# Substitutions in a nanobody designed against MbtK

The starting design was a 119-residue nanobody modelled against MbtK, a lysine N-acyltransferase from Actinomycetes. All structures and binding effects described here were computed, not measured.

Target sequence: MEAPLRLRLRRSHRSDAETIAAWLGREEVHRWWGGAPVPLEEVVEKYTGDRLPEVAVYVVETAGRPVGLIQAWQDDGCGLDMFIAADEQGAGVGPAAARALAEDLTARGWRDLTVDPAVDNVRAVRAWRRAGFAPTGERGVDEGHETRLMVFVPGSGGHPTARAGCPAD

Starting nanobody: QLQLVESGGGLVQPGGSLRLSCEASGFTFSRYIMYWYRQAPGKQRELVAFITSSGSTNYADSVKGRFTISRDNAKNTVYLQMNSLRPEDTAIYYCAKAGVRPRSGVDYWGKGTPVTVSS

Predicted structure:
Amino acid sequence: MEAPLRLRLRRSHRSDAETIAAWLGREEVHRWWGGAPVPLEEVVEKYTGDRLPEVAVYVVETAGRPVGLIQAWQDDGCGLDMFIAADEQGAGVGPAAARALAEDLTARGWRDLTVDPAVDNVRAVRAWRRAGFAPTGERGVDEGHETRLMVFVPGSGGHPTARAGCPAD
Amino acid sequence: QLQLVESGGGLVQPGGSLRLSCEASGFTFSRYIMYWYRQAPGKQRELVAFITSSGSTNYADSVKGRFTISRDNAKNTVYLQMNSLRPEDTAIYYCAKAGVRPRSGVDYWGKGTPVTVSS
Repeated sequence: MEAPLRLRLRRSHRSDAETIAAWLGREEVHRWWGGAPVPLEEVVEKYTGDRLPEVAVYVVETAGRPVGLIQAWQDDGCGLDMFIAADEQGAGVGPAAARALAEDLTARGWRDLTVDPAVDNVRAVRAWRRAGFAPTGERGVDEGHETRLMVFVPGSGGHPTARAGCPAD
Repeated sequence: QLQLVESGGGLVQPGGSLRLSCEASGFTFSRYIMYWYRQAPGKQRELVAFITSSGSTNYADSVKGRFTISRDNAKNTVYLQMNSLRPEDTAIYYCAKAGVRPRSGVDYWGKGTPVTVSS
């Protein structure tokens, strides 16, 4: 019998800035997120405000406790980026958060959600697969890492995707 | 479409000043962190300064007190005022734009403008 995660995704707020900076100060996290700790001013700008409609940033909580960050972005295409705090990894939070956001966005009309983990970040690749993302066969490079493009495959019984891309709104 | 065009580089004596400009186009300039980086011959590219959309700034220790980053959102332009220049400031200076995708940091690089400080 598995215990419920009591997962919540809440919008990030300026008051989260120091927590997010501390998470990104851990090498286990920043090695896959720009390669270095992030200065507080950049954390405030990128991760604690409304950058709508291009980026929506959420704090991942379990039982009311902040444990990570997930965001939805849209530019030329759309997708997710996520990290879980170093001390909270391995508890199934990542896949659950990723699936929850991907399903919510799909229900709101988003299509062809992508992620591009580093190929050697085996934990992240596995987490995205568990969340319902599948490799496309395409490779790229990001921050000196070879990456693998993966796309969200919505649950069975849904309607066929009518078109590629993100909603225009 | 997206462009970052740096200007204002050149040859200057130690102790001199230069003002670099970077004109941006093809994106909503006012919404993004803008960066100045530099790369000296045989060295890795290094961050010099950045300025957030709200005007908060950050500087490398080696340039604090001598360099000032600023932006003019009406002109889609970011500036680097470089005072008290030293030979070790000799480098190609690059303007750069933050990405929408936060993991990448820098999304787009300008072509660079060379600065030479020689005695």

Numbering runs sequentially along each chain and follows no antibody scheme. The nanobody's CDR1 and CDR2 lay against an acidic target helix bearing Glu41, Glu42 and Glu45. CDR3 reached a neighbouring region, where the target's Trp33, Tyr47 and Trp73 stood alongside its Asp81, Asp116 and Asp142. Each variant was built on the best design so far, the incumbent, and compared with it.

## Pro102Gly

Pro102 in CDR3 rested against the target's Trp33, Tyr47 and Gln71, with a backbone hydrogen bond to Tyr47. The prediction was that Pro102Gly greatly strengthened binding, and it was carried forward. Glycine kept the hydrogen bond but gave up the packing. Elsewhere, binder Gly99 lost its bond to target Arg51, and binder Asp107 no longer sat near the like-charged target Asp75. A smaller, more flexible residue may have let the loop settle with less strain.

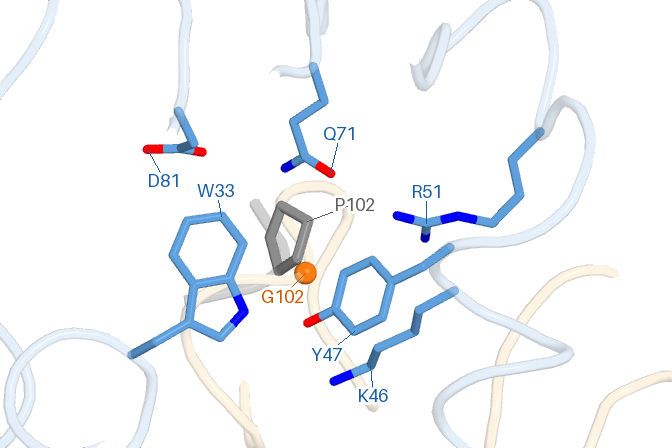
Pro102Gly, with the old side chain in gray, the new residue in orange and target residues, including Trp33, Tyr47 and Gln71, in blue. The close-ups each come from a single predicted structure, whose polar contacts are dashed; the discussion ignores those that don't recur across predictions.

## Ile33Lys + Ala98Ser

Ile33 in CDR1 lay against the target's Glu42, Glu45 and Lys46, while Ala98 in CDR3 only grazed that lysine. By the model's reckoning, this variant was a much weaker binder than the incumbent. It could not be placed reliably on the target, so no contacts explained the loss, and neither substitution could be blamed alone.

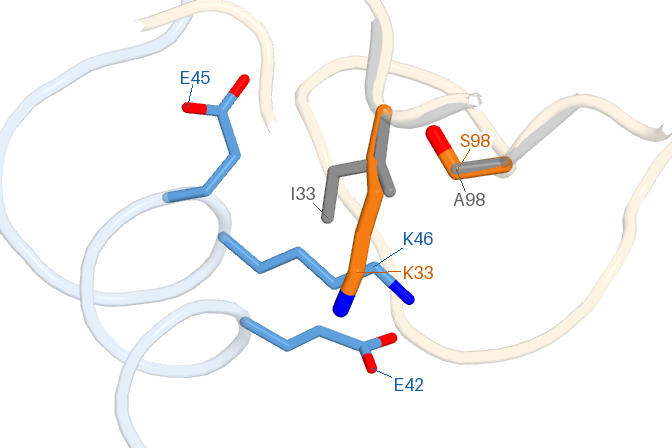
Ile33Lys + Ala98Ser, laid onto the incumbent's pose beside target Glu42, Glu45 and Lys46.

## Asn58Asp + Ser104Thr

Asn58 in CDR2 brushed target Pro39 and Glu41. Ser104 in CDR3 hydrogen-bonded to target Asp142 and Lys46 and touched Glu143. In the calculations, the variant behaved as a severely compromised binder. Thr104 met Asp142 but made neither bond, Asp58 only skimmed Pro39, and the binder's Thr52 and Ser56 left Glu41. The lost bonds or the added negative charge near an acidic helix could have been responsible.

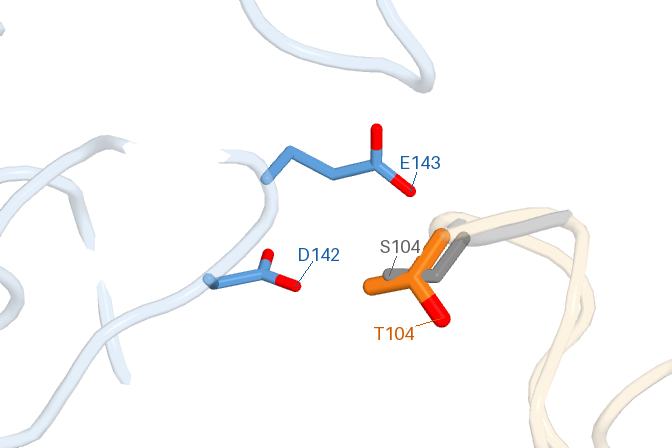
Ser104Thr beside target Asp142 and Glu143.

## Asn58Tyr + Arg103Gly

Whereas binder Asn58 made little contact, Arg103 in CDR3 formed salt bridges with target Asp81, Asp116 and Asp142, leaned on Trp33 and shared a backbone hydrogen bond with Gly34. The pair was predicted to be beneficial for binding, and both joined Pro102Gly in the incumbent.

Tyr58 packed against target Pro39, and Gly103 kept the Gly34 bond. Binder Val100 traded a backbone bond to target Arg51 for one to Gln71, while binder Gly102 switched from target Tyr47 to Asp81. Aromatic packing on proline, a better-seated loop or both apparently outweighed the lost salt bridges, though the substitutions were never tested separately.

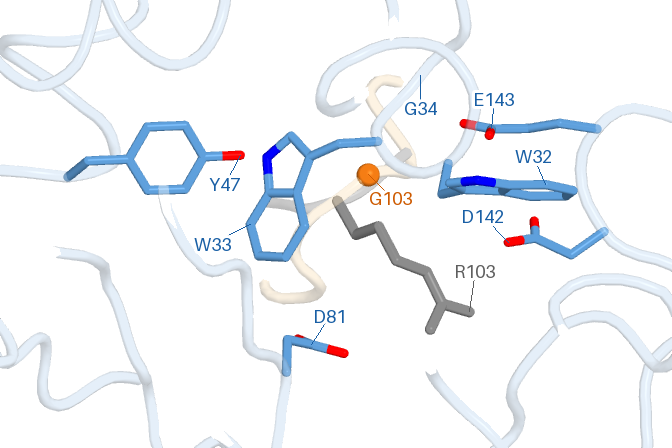
Arg103Gly among target Trp33, Gly34, Asp81 and Asp142.

## Arg31Trp + Arg101Tyr

Arg31 in CDR1 formed a salt bridge with target Glu54. Arg101 in CDR3 lay on target Trp73 and paired with Asp81 and Asp116. The expectation from modelling was that replacing both sharply weakened binding. Trp31 rested on target Pro53 and Tyr101 still met Trp73, but the salt bridges were gone. Aromatic contact seemed a poor exchange for charge pairing on this acidic surface.

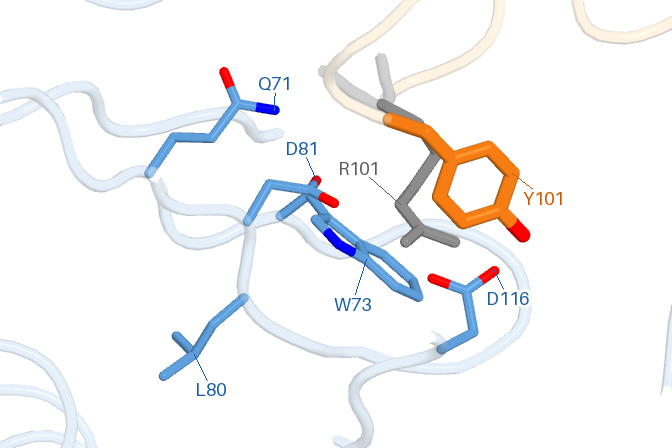
Arg101Tyr beside target Trp73, Asp81 and Asp116.

## Arg101Glu

This substitution reversed the charge of binder Arg101, the partner of target Asp81 and Asp116. The model rated the variant a far weaker binder than the incumbent. No dependable pose emerged, so repulsion between the glutamate and those aspartates remained an inference from chemistry alone.

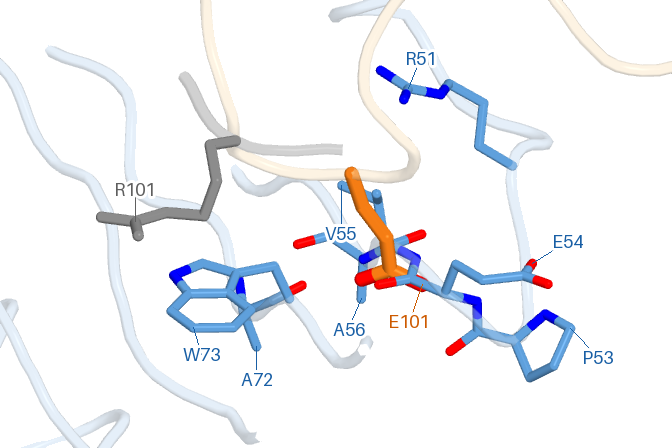
Arg101Glu, superposed on the incumbent's pose, with target Arg51, Glu54, Val55 and Trp73.

## Gly102Gln

Binder Gly102 held target Asp81 through a backbone hydrogen bond. Variant Gly102Gln behaved, in the model, as a badly impaired binder. Glutamine kept that bond and added packing against target Trp33 and Asp81, while binder Ser104 gained a backbone bond to target Glu143. These gains did not explain the result; perhaps the loop needed a conformation most accessible to glycine.

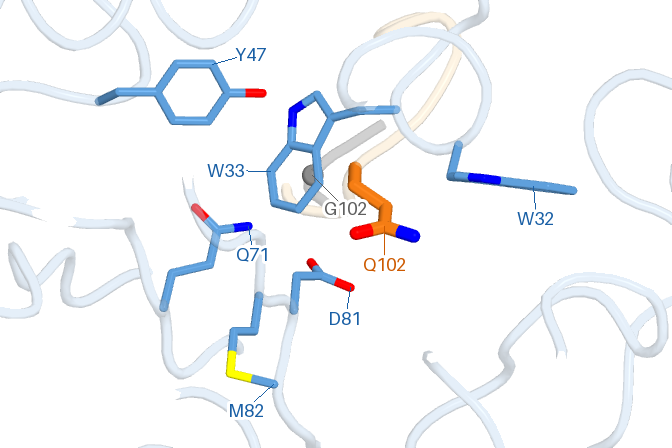
Gly102Gln among target Trp33, Tyr47, Gln71 and Asp81.

## Gly102Tyr

The same glycine, bonded to target Asp81, was next replaced with tyrosine. Gly102Tyr was computed to be highly detrimental to binding. Tyrosine retained the backbone bond, lay against target Trp33 and Asp81 and hydrogen-bonded to Asp142. Again, extra contacts accompanied a poorer result, suggesting that a side chain here cost more in crowding or strain than it returned.

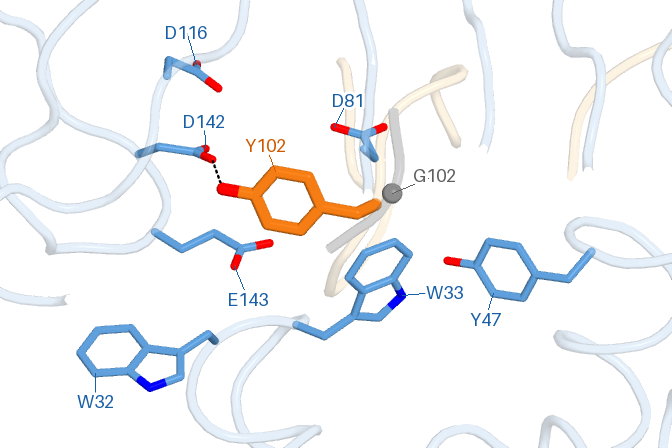
Gly102Tyr among target Trp33, Asp81 and Asp142.

## Arg101Tyr

Binder Arg101, which engaged target Trp73, Asp81 and Asp116, now became tyrosine with binder Arg31 left intact. The forecast was that Arg101Tyr greatly weakened binding. The ring touched target Trp73 and Asp75 but could not replace the salt bridges, and binder Val100 lost its hold on target Val55 and Gln71. This substitution was therefore damaging by itself, probably because the two aspartates needed a positive partner.

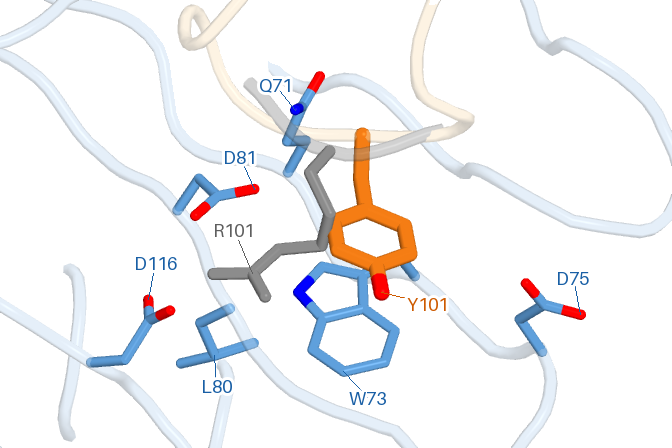
Arg101Tyr with target Trp73, Asp75, Asp81 and Asp116.

## Ile33Leu + Gly102Ile

Binder Ile33 spanned target Glu42, Glu45 and Lys46, and binder Gly102 bonded to target Asp81. By the model's estimate, this variant was a weaker binder than the incumbent. Leu33 kept both glutamates but lost Lys46. Ile102 retained the backbone bond and pressed against target Trp33 and Asp81, while binder Arg101 lost its bridge to that aspartate. Either a poorer fit on the helix or crowding in CDR3 could have contributed.

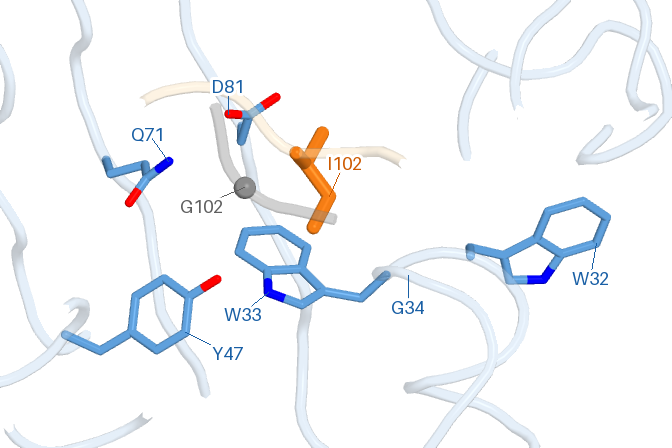
Gly102Ile beside target Trp33, Tyr47 and Asp81.

## Ile33His

Binder Ile33, seated on target Glu42, Glu45 and Lys46, was then changed alone. Variant Ile33His behaved as a heavily compromised binder in the prediction. Histidine lay against target Glu45 and Arg51, and the pose shifted. Binder Tyr32 gained a hydrogen bond to target Asp75, but binder Tyr35 lost both its bond and its packing with Glu42. Isoleucine's branched, nonpolar shape probably helped keep this face aligned on the helix.

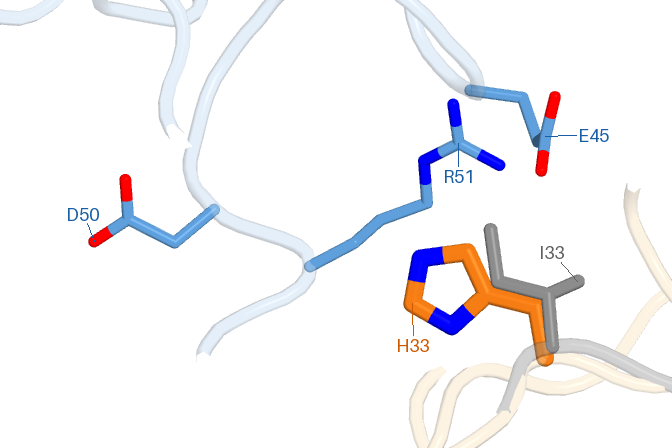
Ile33His, with the earlier binder laid onto the new pose, near target Glu45, Asp50 and Arg51.

## Ser53Gly

Ser53 in CDR2 hydrogen-bonded to target Glu45 through both its backbone and its hydroxyl. Relative to the incumbent, Ser53Gly was expected to be detrimental to binding. Only the backbone bond survived, and binder Tyr35 no longer packed against target Glu42. The hydroxyl seemed to provide a useful second grip on the glutamate.

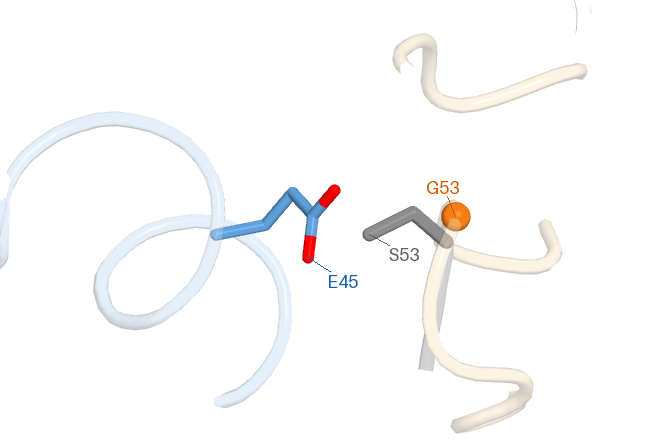
Ser53Gly beside target Glu45.

## Arg31Lys + Ile33Arg

In CDR1, Arg31 paired with target Glu54, and Ile33 sat on the target helix. The calculations suggested that these substitutions together weakened binding substantially. Lys31 left Glu54 for the backbone of target Asp50. Arg33 formed a salt bridge with target Glu42 but lost Glu45 and Lys46, and binder Tyr35 lost its bonds to Glu42 and Lys46. A complementary charge may thus have displaced a better arrangement, although the two substitutions' effects could not be separated.

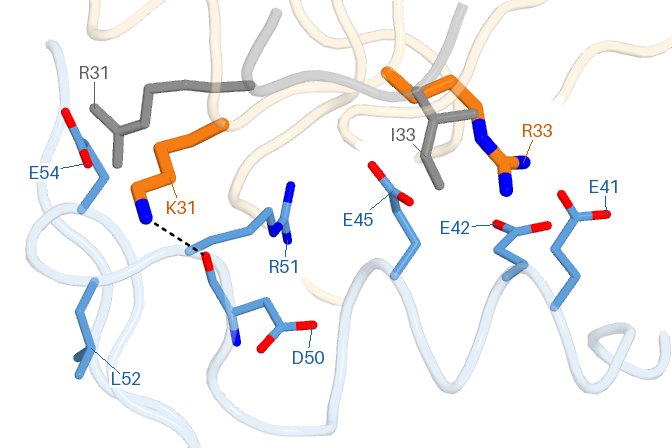
Arg31Lys + Ile33Arg with target Glu42, Glu45, Asp50 and Glu54.

## Gly99Gln

In this incumbent, Gly99 of CDR3 once more made a backbone hydrogen bond to target Arg51. As the model judged it, the Gly99Gln variant was a much weaker binder. Glutamine lost the bond and made only glancing contact with target Lys46 and Arg51. Accommodating its side chain may have pulled the backbone out of position.

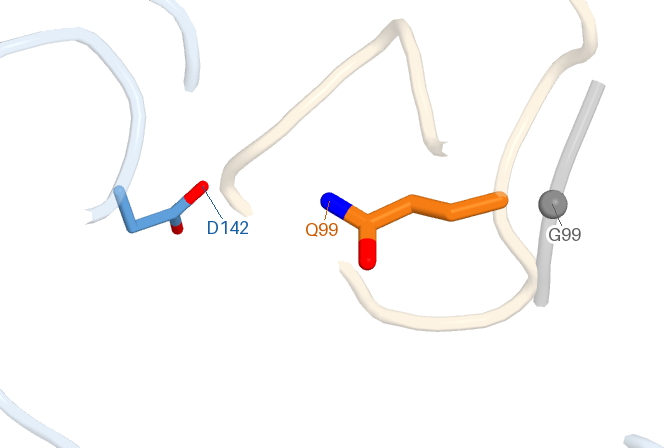
Gly99Gln, shown with target Asp142.

## Val100Lys

Val100 in CDR3 nestled among target Glu54, Val55, Trp73 and Asp75, with a backbone bond to Gln71. Variant Val100Lys was modelled as a greatly impaired binder. Lysine gained a salt bridge to Glu54 and a backbone bond to target Arg51, but surrendered the packing and the Gln71 bond. Despite its acidic residues, this site appeared to favor a compact hydrophobic group.

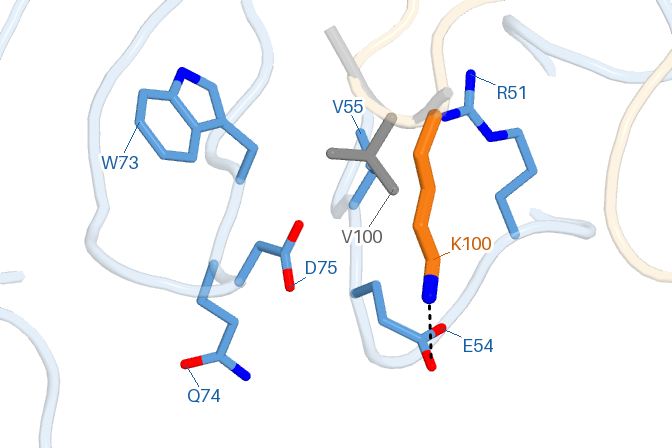
Val100Lys among target Arg51, Glu54, Val55, Trp73 and Asp75.

## Gly103Ser + Gly105Trp

The binder's Gly103 and Gly105 made backbone hydrogen bonds to target Gly34 and Lys46, respectively. Replacing both was predicted to be very harmful to binding. Both bonds disappeared: Ser103 only brushed its surroundings, and Trp105 lay on target Gly34 and Val38. New bonds from binder Gly102 to target Trp33 and from binder Ser104 to target Asp142 did not compensate. Added bulk at either position probably reshaped the loop.

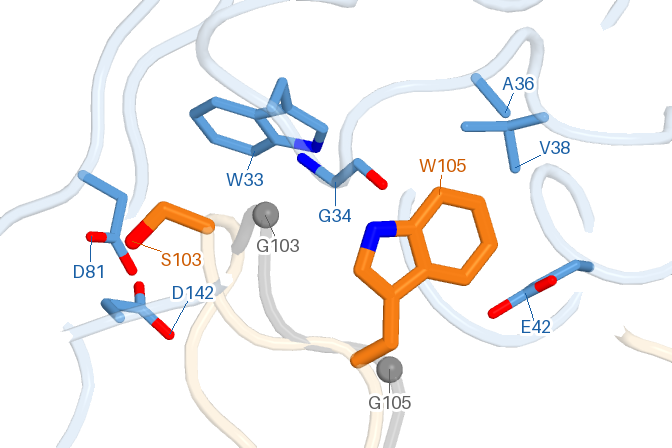
Gly103Ser + Gly105Trp near target Trp33, Gly34, Val38 and Asp142.

## Pro102Gly + Asn58Tyr + Arg103Gly

The best design overall carried these three substitutions. It was predicted to bind far better than the starting nanobody, and its interface was modelled with confidence.

Final nanobody: QLQLVESGGGLVQPGGSLRLSCEASGFTFSRYIMYWYRQAPGKQRELVAFITSSGSTYYADSVKGRFTISRDNAKNTVYLQMNSLRPEDTAIYYCAKAGVRGGSGVDYWGKGTPVTVSS

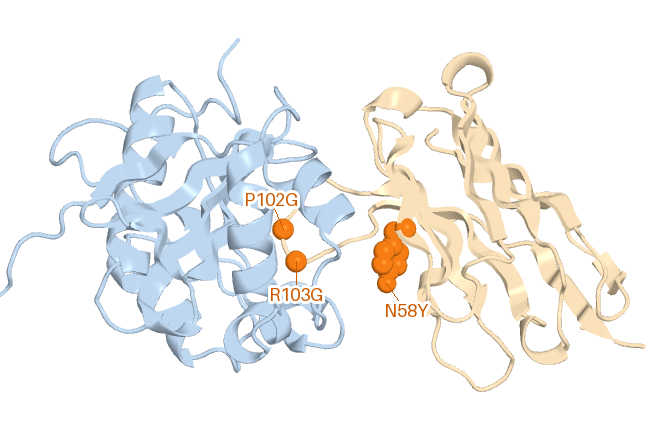
The whole final complex, with the target in pale blue, the binder in pale orange and the Asn58Tyr, Pro102Gly and Arg103Gly positions as orange spheres.

On the target's acidic helix, the predictions favored close fit and neutral hydrogen-bond donors. The binder's Ile33, Phe50 and Thr52 supplied packing, while its Tyr35 bonded to target Glu42 and Lys46 and its Ser53 to target Glu45. Nearby, binder Tyr58 covered target Pro39, and binder Arg31 paired with target Glu54.

In CDR3, they favored a compact hydrophobic residue at 100, arginine at 101 to meet target Asp81 and Asp116, and glycines at 99, 102, 103 and 105, whose backbones bonded directly to the target. The case for glycine was firmest at 102, whereas at 103 and 105 it rested on paired substitutions.

The predictions argued against enlarging those glycines, removing the charge of binder Arg101 or the hydroxyl of Ser53, and putting long cationic side chains at binder positions 33 or 100. Even on this acidic target, a new salt bridge was disfavored when it came at the expense of fit.